# Redesigning a minibinder against a Nitrosospira helix-turn-helix protein

The surface this binder covered, on a helix-turn-helix protein from Nitrosospira multiformis, had three parts: a largely nonpolar helical face, a loop near the N-terminus leading into another helix, and a small patch around an aspartate.

Target sequence: MFGNGVRKVMVTVEQYRQLCAEWRGDAAEFSWLVQHGDIAGVSQRAIAAEFEFAPSTVSRWAAGEALPHRRVQKLVVGALEKKARRLEQACASAFLPVKKEVDAAQSRPRA

Starting binder: QMTLKKFFQLLFQPLMNYGPKSKRARKEMAEIFREYVKQHPKEKKLAKKVIKKAIKKVEEILKEQ

Predicted structure:
């Protein structure tokens, strides 16, 4: 759903992390999160390697053609959320000085 | 509408995920830049500056890994 009609490049890691955190076990949402794990810097091959599955198995999850056991789904979504959070935190730290510089330029004192 | 914060967040992702010199990161950053400038045509110089700062920061982060 997300990124289907909108370029996935326009979905932020903050939005992705929120979707992971709010996931209640919906199968279509699980497939979407695996399909777009690159937003969090996690390829399907990386998921396959971490959880010891064949890459083709993970690609079928992303396509909505198969699902792992519910326990595995929770582990995968938890790992995706954790990686997304790390990237989000790094981004926030990197953005802080940029925002301060821009705010200072736009808030110059009035005489 | 793309805020400066969202612009930076979107730039940061491909830089961290693929590296600043990656063709994929450059292609994604170009798309994000065009969209930001389309929405904020008077801020083109600021957007270029923000891209340079994002690249420099990511290079620092990746160097420490």
């Amino acid at each position: 759903m997300f990124g289907n009609g909108v370029r996935k490049v326009m979905v932020t890691v903050e939005q992705y992390r929120q979707l992971c955190a709010e996931w209640r076990g919906d199968a279509a949402e699980f497939s979407w999160l695996v399909q777009h794990g690159d937003i969090a810097g996690v390829s399907q091959r990386a998921i396959a390697a971490e959880f010891e599955f064949a890459p083709s198995t993970v690609s079928r999850w992303a396509a909505g053609e198969a699902l792992p056991h519910r326990r595995v789904q929770k582990l995968v979504v938890g790992a995706l959320e954790k990686k997304a959070r790390r990237l989000e935190q790094a981004c926030a730290s990197a953005f802080l000085p940029v925002k301060k510089e821009v705010d200072a330029a736009q808030s110059r004192p009035r005489a | 509408q793309m805020t400066l914060k969202k612009f930076f967040q979107l730039l940061f992702q491909p830089l961290m995920n693929y590296g600043p010199k990656s063709k994929r990161a450059r292609k994604e950053m170009a798309e994000i830049f065009r969209e930001y400038v389309k929405q904020h045509p008077k801020e083109k110089k600021l957007a270029k500056k923000v891209i340079k700062k994002a690249i420099k920061k990511v290079e620092e982060i990746l160097k420490e890994q």

The 65-residue minibinder made most of its contacts through helix 1, with helices 2 and 3 at the edges. Each candidate was made from the best design so far, the incumbent, and compared with it. All structures and outcomes here were computed, and none was tested experimentally.

Candidate 1 carried F8N/E28L. In binder helix 1, F8 had rested against target C91, A94 and F95, while E28 in helix 2 had touched target V9. The pair appeared to boost predicted binding and was carried forward. N8 hydrogen-bonded to the backbone of target C91 and still touched F95, but L28 made no steady contact. The pose also shifted, giving binder K5 a salt bridge to target E14, so the gain may have come from the overall fit.

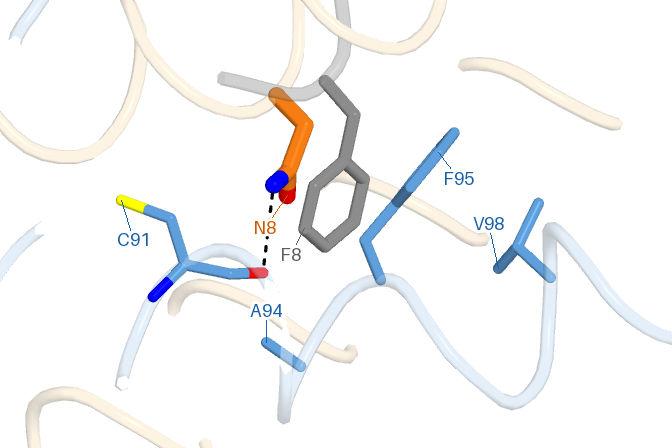
F8N beside target C91, A94, F95 and V98, with the old side chain gray, the new one orange and target residues blue. These views use one predicted model apiece and draw its polar contacts as dashes; only those that persist from model to model count as bonds in the text.

Candidate 2 carried K6R/V50A/K57R. Binder K6 had hydrogen-bonded to the backbone of target M10 and touched M10 and T12; in helix 3, V50 had met target V98, and K57 target A90 and A94. The predicted association deteriorated sharply. No reliable bound arrangement emerged, leaving no contacts to explain why. Arginine keeps lysine's charge, but its broad tip may have fitted poorly.

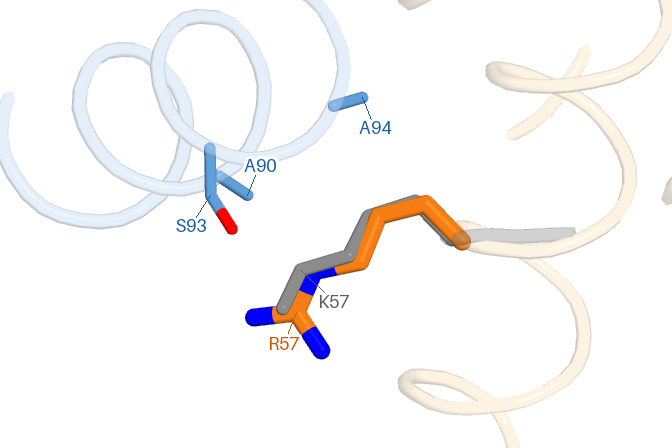
K57R laid onto the earlier design's pose, near target A90, S93 and A94.

Candidate 3 carried N8Y/Q9M/P14A. Binder N8 had contacted target C91 and F95, Q9 had hydrogen-bonded to target T12 and E14, and P14 had no steady partner. With these mutations, predicted affinity rose, and this became the incumbent. Y8 spread across target C91, A94, F95 and V98, while M9 lay against T12, V13, E14 and C91. A14 made no steady contact, though replacing proline may have regularized helix 1. Broader nonpolar coverage plausibly helped, but the three contributions could not be separated.

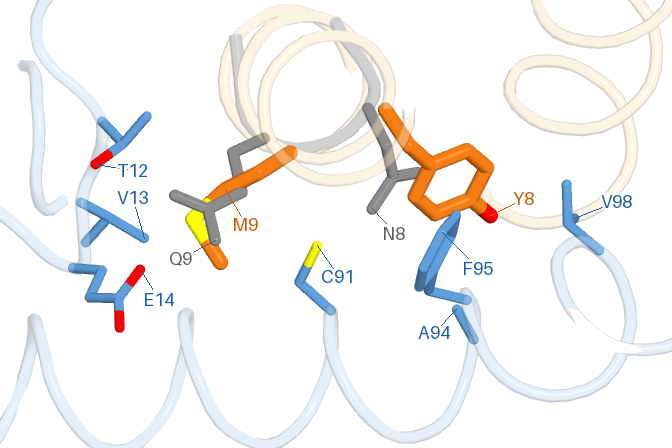
Q9M and N8Y among target T12, V13, E14, C91, A94, F95 and V98.

Candidate 4 carried Q13Y/Y18K. Binder Q13 had hydrogen-bonded to the backbone of target V11 and V13, and Y18 to target D38. In the modelled complex, this variant bound far less favorably than the incumbent. Y13 reached target L87, E88 and C91 and hydrogen-bonded to E14, while K18 formed a salt bridge with D38. Yet both backbone bonds from position 13 vanished, as did the one from binder K6. Glutamine's amide can both donate and accept hydrogen bonds, and the ring probably could not replace that pairing.

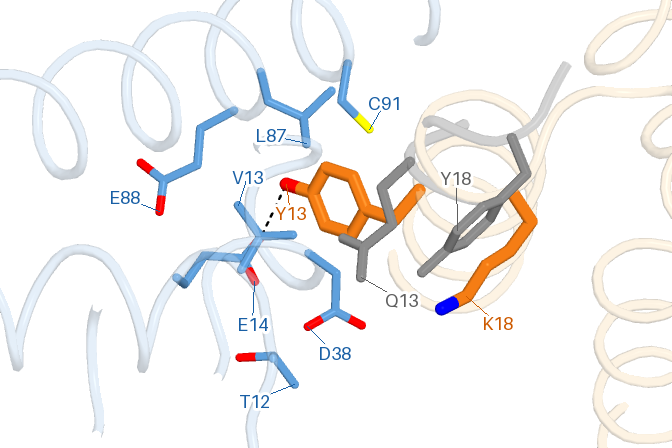
Q13Y and Y18K with target V13, E14, D38, L87, E88 and C91.

Candidate 5 carried L10D/L28M. Binder L10 had nestled against target M10 and T12, and L28 now touched target V9. The mutations appeared to compromise predicted binding severely. The binder could not be placed with confidence. Putting a charged aspartate against a methionine seemed the likelier problem, since burying a charge is costly.

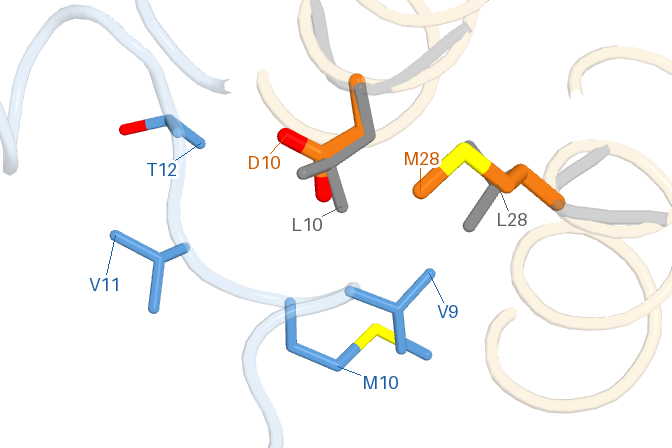
L10D and L28M superimposed on the earlier design's pose, beside target V9, M10, V11 and T12.

Candidate 6 carried Q13M/N17S/V50I. Binder Q13 had bonded to the backbone of target V11 and V13, N17 to that of D38 and I39, and V50 had grazed target V98. The computed association weakened greatly. M13 touched target T12, V13 and I39 without hydrogen bonding, S17 kept only the D38 bond, and I50 remained marginal. Methionine is about as long as glutamine, which suggested that the amide mattered more than filling space.

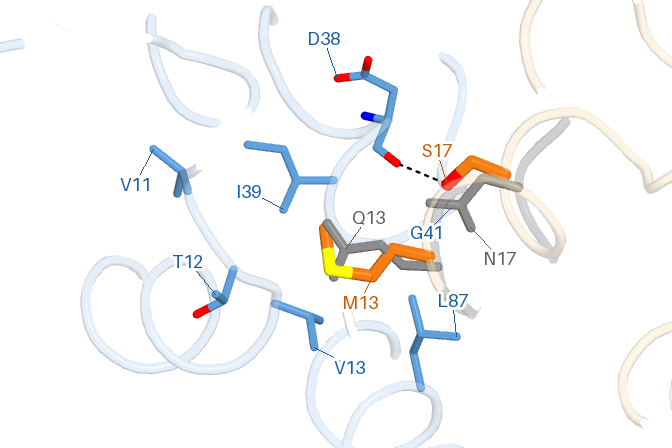
Q13M and N17S near target V11, T12, V13, D38 and I39.

Candidate 7 carried N17K/E31Y. Binder N17 had held the backbone of target D38 and I39, while E31 in helix 2 had only brushed target V9 and M10. Predicted affinity fell. K17 made a salt bridge with target D38, and Y31 hydrogen-bonded to target R7 and lay against V9 and M10. However, position 17 lost its backbone bonds, and binder Y18 and R24 let go of D38. An exposed charge pair was probably poor compensation.

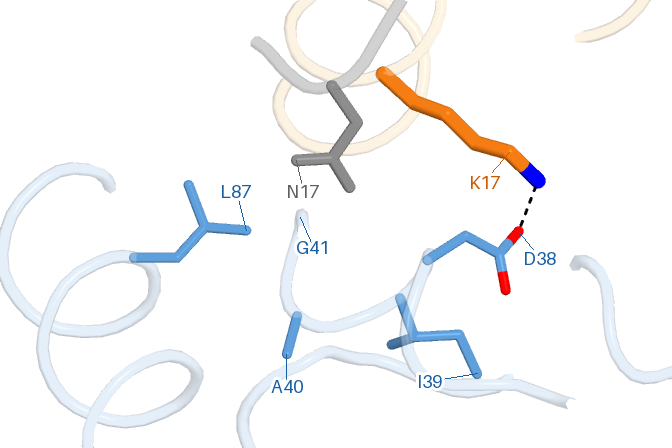
N17K beside target D38, I39, A40 and G41.

Candidate 8 carried L10I/F12Y/I32R. Binder L10 had touched target M10 and T12, F12 had covered target L87, A90, C91 and A94, and I32 had skimmed target V9 and M10. The variant was predicted to bind much less favorably than the incumbent. No dependable complex emerged, so the cause stayed unclear. Isoleucine branches close to the backbone, while tyrosine and arginine brought polar groups to nonpolar surroundings; any could have interfered.

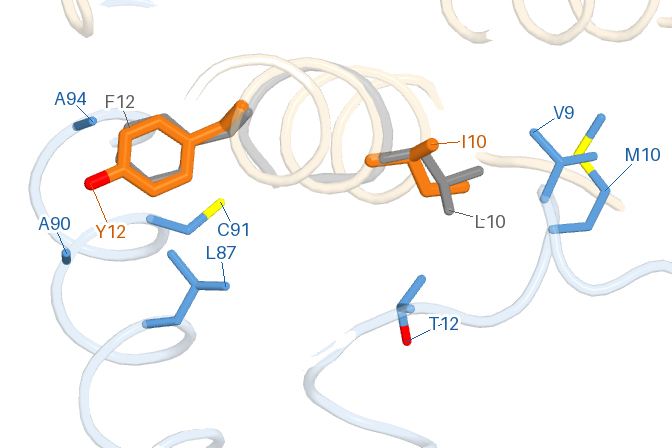
F12Y and L10I overlaid on the earlier design's pose, with target M10, T12, L87, A90, C91 and A94.

Candidate 9 carried Q13Y/R24K/E35R. Binder Q13 had gripped the backbone of target V11 and V13, while in helix 2, R24 and E35 had formed salt bridges with target D38 and R7, respectively. The set appeared to undermine predicted binding badly. Y13 again exchanged its backbone bonds for one to target E14, and neither K24 nor R35 found a steady partner. The repeat strengthened suspicion of Q13Y, although reversing a charge near target R7 could also have hurt.

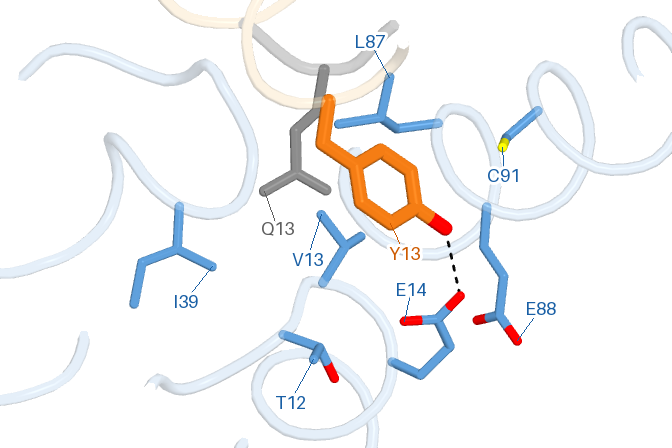
Q13Y among target T12, V13, E14, L87 and C91.

Candidate 10 carried K6L/F12L. Binder K6 had bonded to the backbone of target M10, and F12 had spanned target L87, A90, C91 and A94. The modelled association deteriorated steeply. L6, whose side chain cannot hydrogen-bond, only grazed target T12. L12 touched target C91, A94 and F95 but left L87 and A90, and binder Y8 slipped off C91 and A94. The smaller leucine may have let helix 1 settle differently.

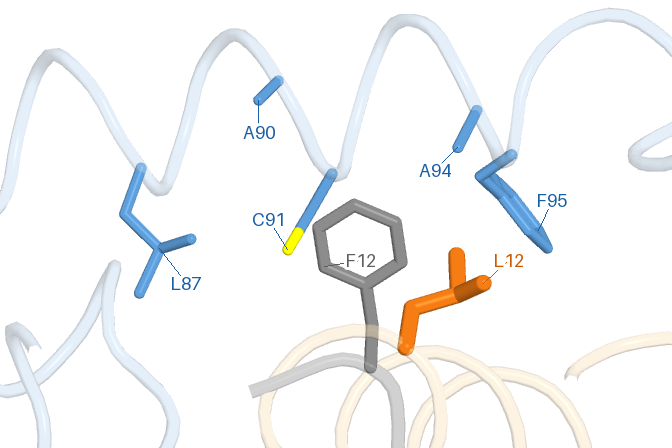
F12L against target L87, A90, C91, A94 and F95.

Candidate 11 carried K6M/F12L/E31Y. Binder K6 had held target M10's backbone, F12 had lain on the helical face, and E31 had hardly reached target V9 and M10. Computed affinity dropped a long way. M6 touched target T12 without the backbone bond, and L12 again missed L87 and A90. Y31 made firmer contact with target V9 and M10, which apparently could not offset the losses along helix 1.

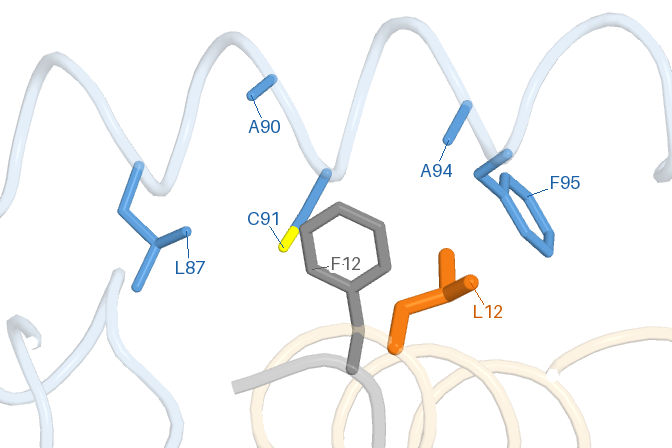
F12L with target L87, A90, C91, A94 and F95 around it.

Candidate 12 carried K6Q/M9W/Y18R. Binder K6 and Y18 had hydrogen-bonded to target M10 and D38, respectively, and M9 had sat among target T12, V13, E14 and C91. In the predicted complex, the variant bound far less favorably than the incumbent. W9 added target E88, A92 and F95, and R18 made a salt bridge with D38. But Q6 lacked the backbone bond and binder Y8 lost target C91. The bulky tryptophan may have crowded its neighbor.

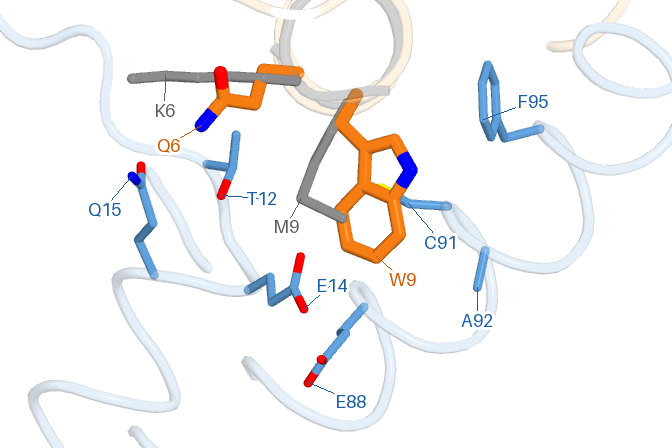
M9W and K6Q near target T12, E14, E88, C91, A92 and F95.

Candidate 13 carried Y18F/R24L. Binder Y18 had hydrogen-bonded to target D38, and R24 had formed a salt bridge with it while sitting near the like-charged target K8. The pair appeared neutral for predicted binding, and the incumbent stayed. F18 still leaned on D38, whereas L24 had no steady contact. Those two polar links may have been worth little, or relief from the K8 repulsion may have balanced their loss.

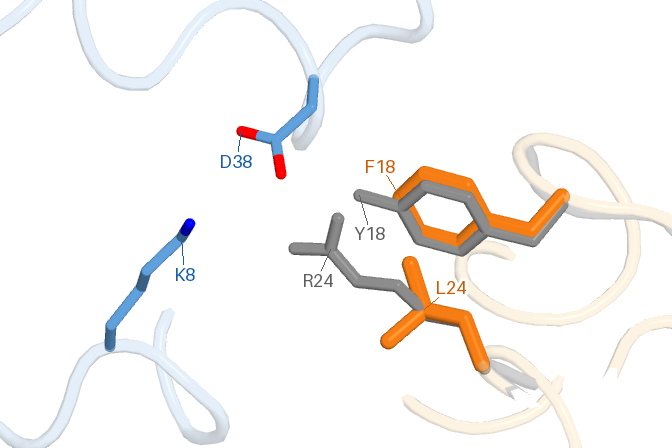
Y18F and R24L beside target K8 and D38.

Candidate 14 carried K5F/Y8L/Y18K. Binder K5 had touched target F95, Y8 had covered target C91, A94, F95 and V98, and Y18 had bonded to target D38. The predicted association worsened greatly. F5 kept F95, L8 retained only F95 and V98, and K18 had no steady partner. Binder M9 also left target T12 and V13. Since asparagine had served at position 8 earlier, smaller size alone was an unconvincing explanation; losing C91 or displacing the helix fitted better.

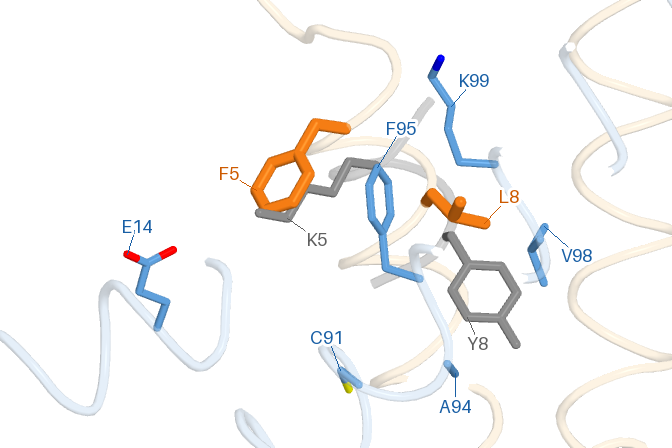
Y8L and K5F by target C91, A94, F95 and V98.

Candidate 15 carried L10T/Q13M/Y18F. Binder L10 had rested on target M10 and T12, Q13 had bonded to the backbone of target V11 and V13, and Y18 to target D38. Modelled affinity fell drastically. The binding position was too uncertain to read contacts from. Y18F had been tolerated in candidate 13, pointing toward the shortened side chain at 10 or the missing amide at 13.

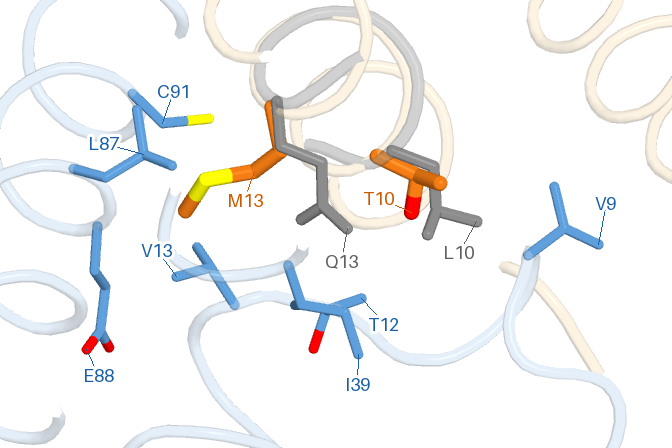
Q13M and L10T placed on the earlier design's pose, near target V9, T12, V13 and I39.

Candidate 16 carried F12N/L46M. Binder F12 had covered target L87, A90, C91 and A94, and L46 in helix 3 had met target V102. The variant was computed to bind much less favorably than the incumbent. M46 kept V102, but N12 touched only C91, and binder Y8 and M9 lost contacts too. A small polar side chain probably left too much of this nonpolar patch uncovered.

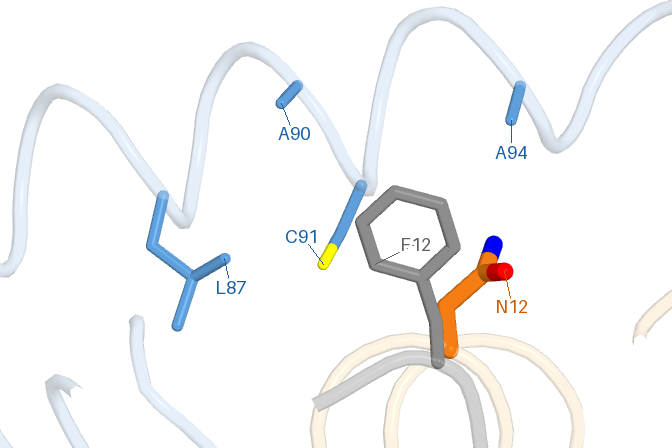
F12N beside target L87, A90, C91 and A94.

The best design overall was candidate 3, which differed from the start by F8Y/Q9M/P14A/E28L. It had a confidently modelled interface and was predicted to bind far better than the starting design.

Final binder: QMTLKKFYMLLFQALMNYGPKSKRARKLMAEIFREYVKQHPKEKKLAKKVIKKAIKKVEEILKEQ

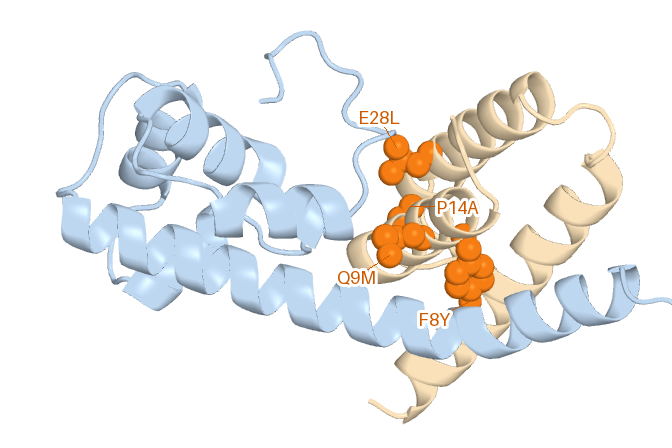
The whole final complex, with the target pale blue, the binder pale orange and side chains that differ from the start as orange spheres.

For this target, the predictions favored a first helix combining nonpolar coverage with hydrogen bonds to the target's backbone. Coverage came from aromatic binder residues Y8 and F12 on the face from target L87 to V98, flexible M9 between target T12 and C91, and L10 against target M10. The backbone bonds came from a lysine at binder position 6, reaching target M10, and amides at 13 and 17, reaching target V11, V13, D38 and I39. Binder positions 18 and 24 looked more forgiving, accepting phenylalanine and leucine together.

The predictions argued against replacing binder L10, making F12 smaller or more polar, and trading backbone bonds for extra bulk or exposed salt bridges. Because every candidate combined mutations, these preferences remained inferences, best supported at binder positions 6, 10, 12 and 13, where several different replacements each accompanied a large predicted loss.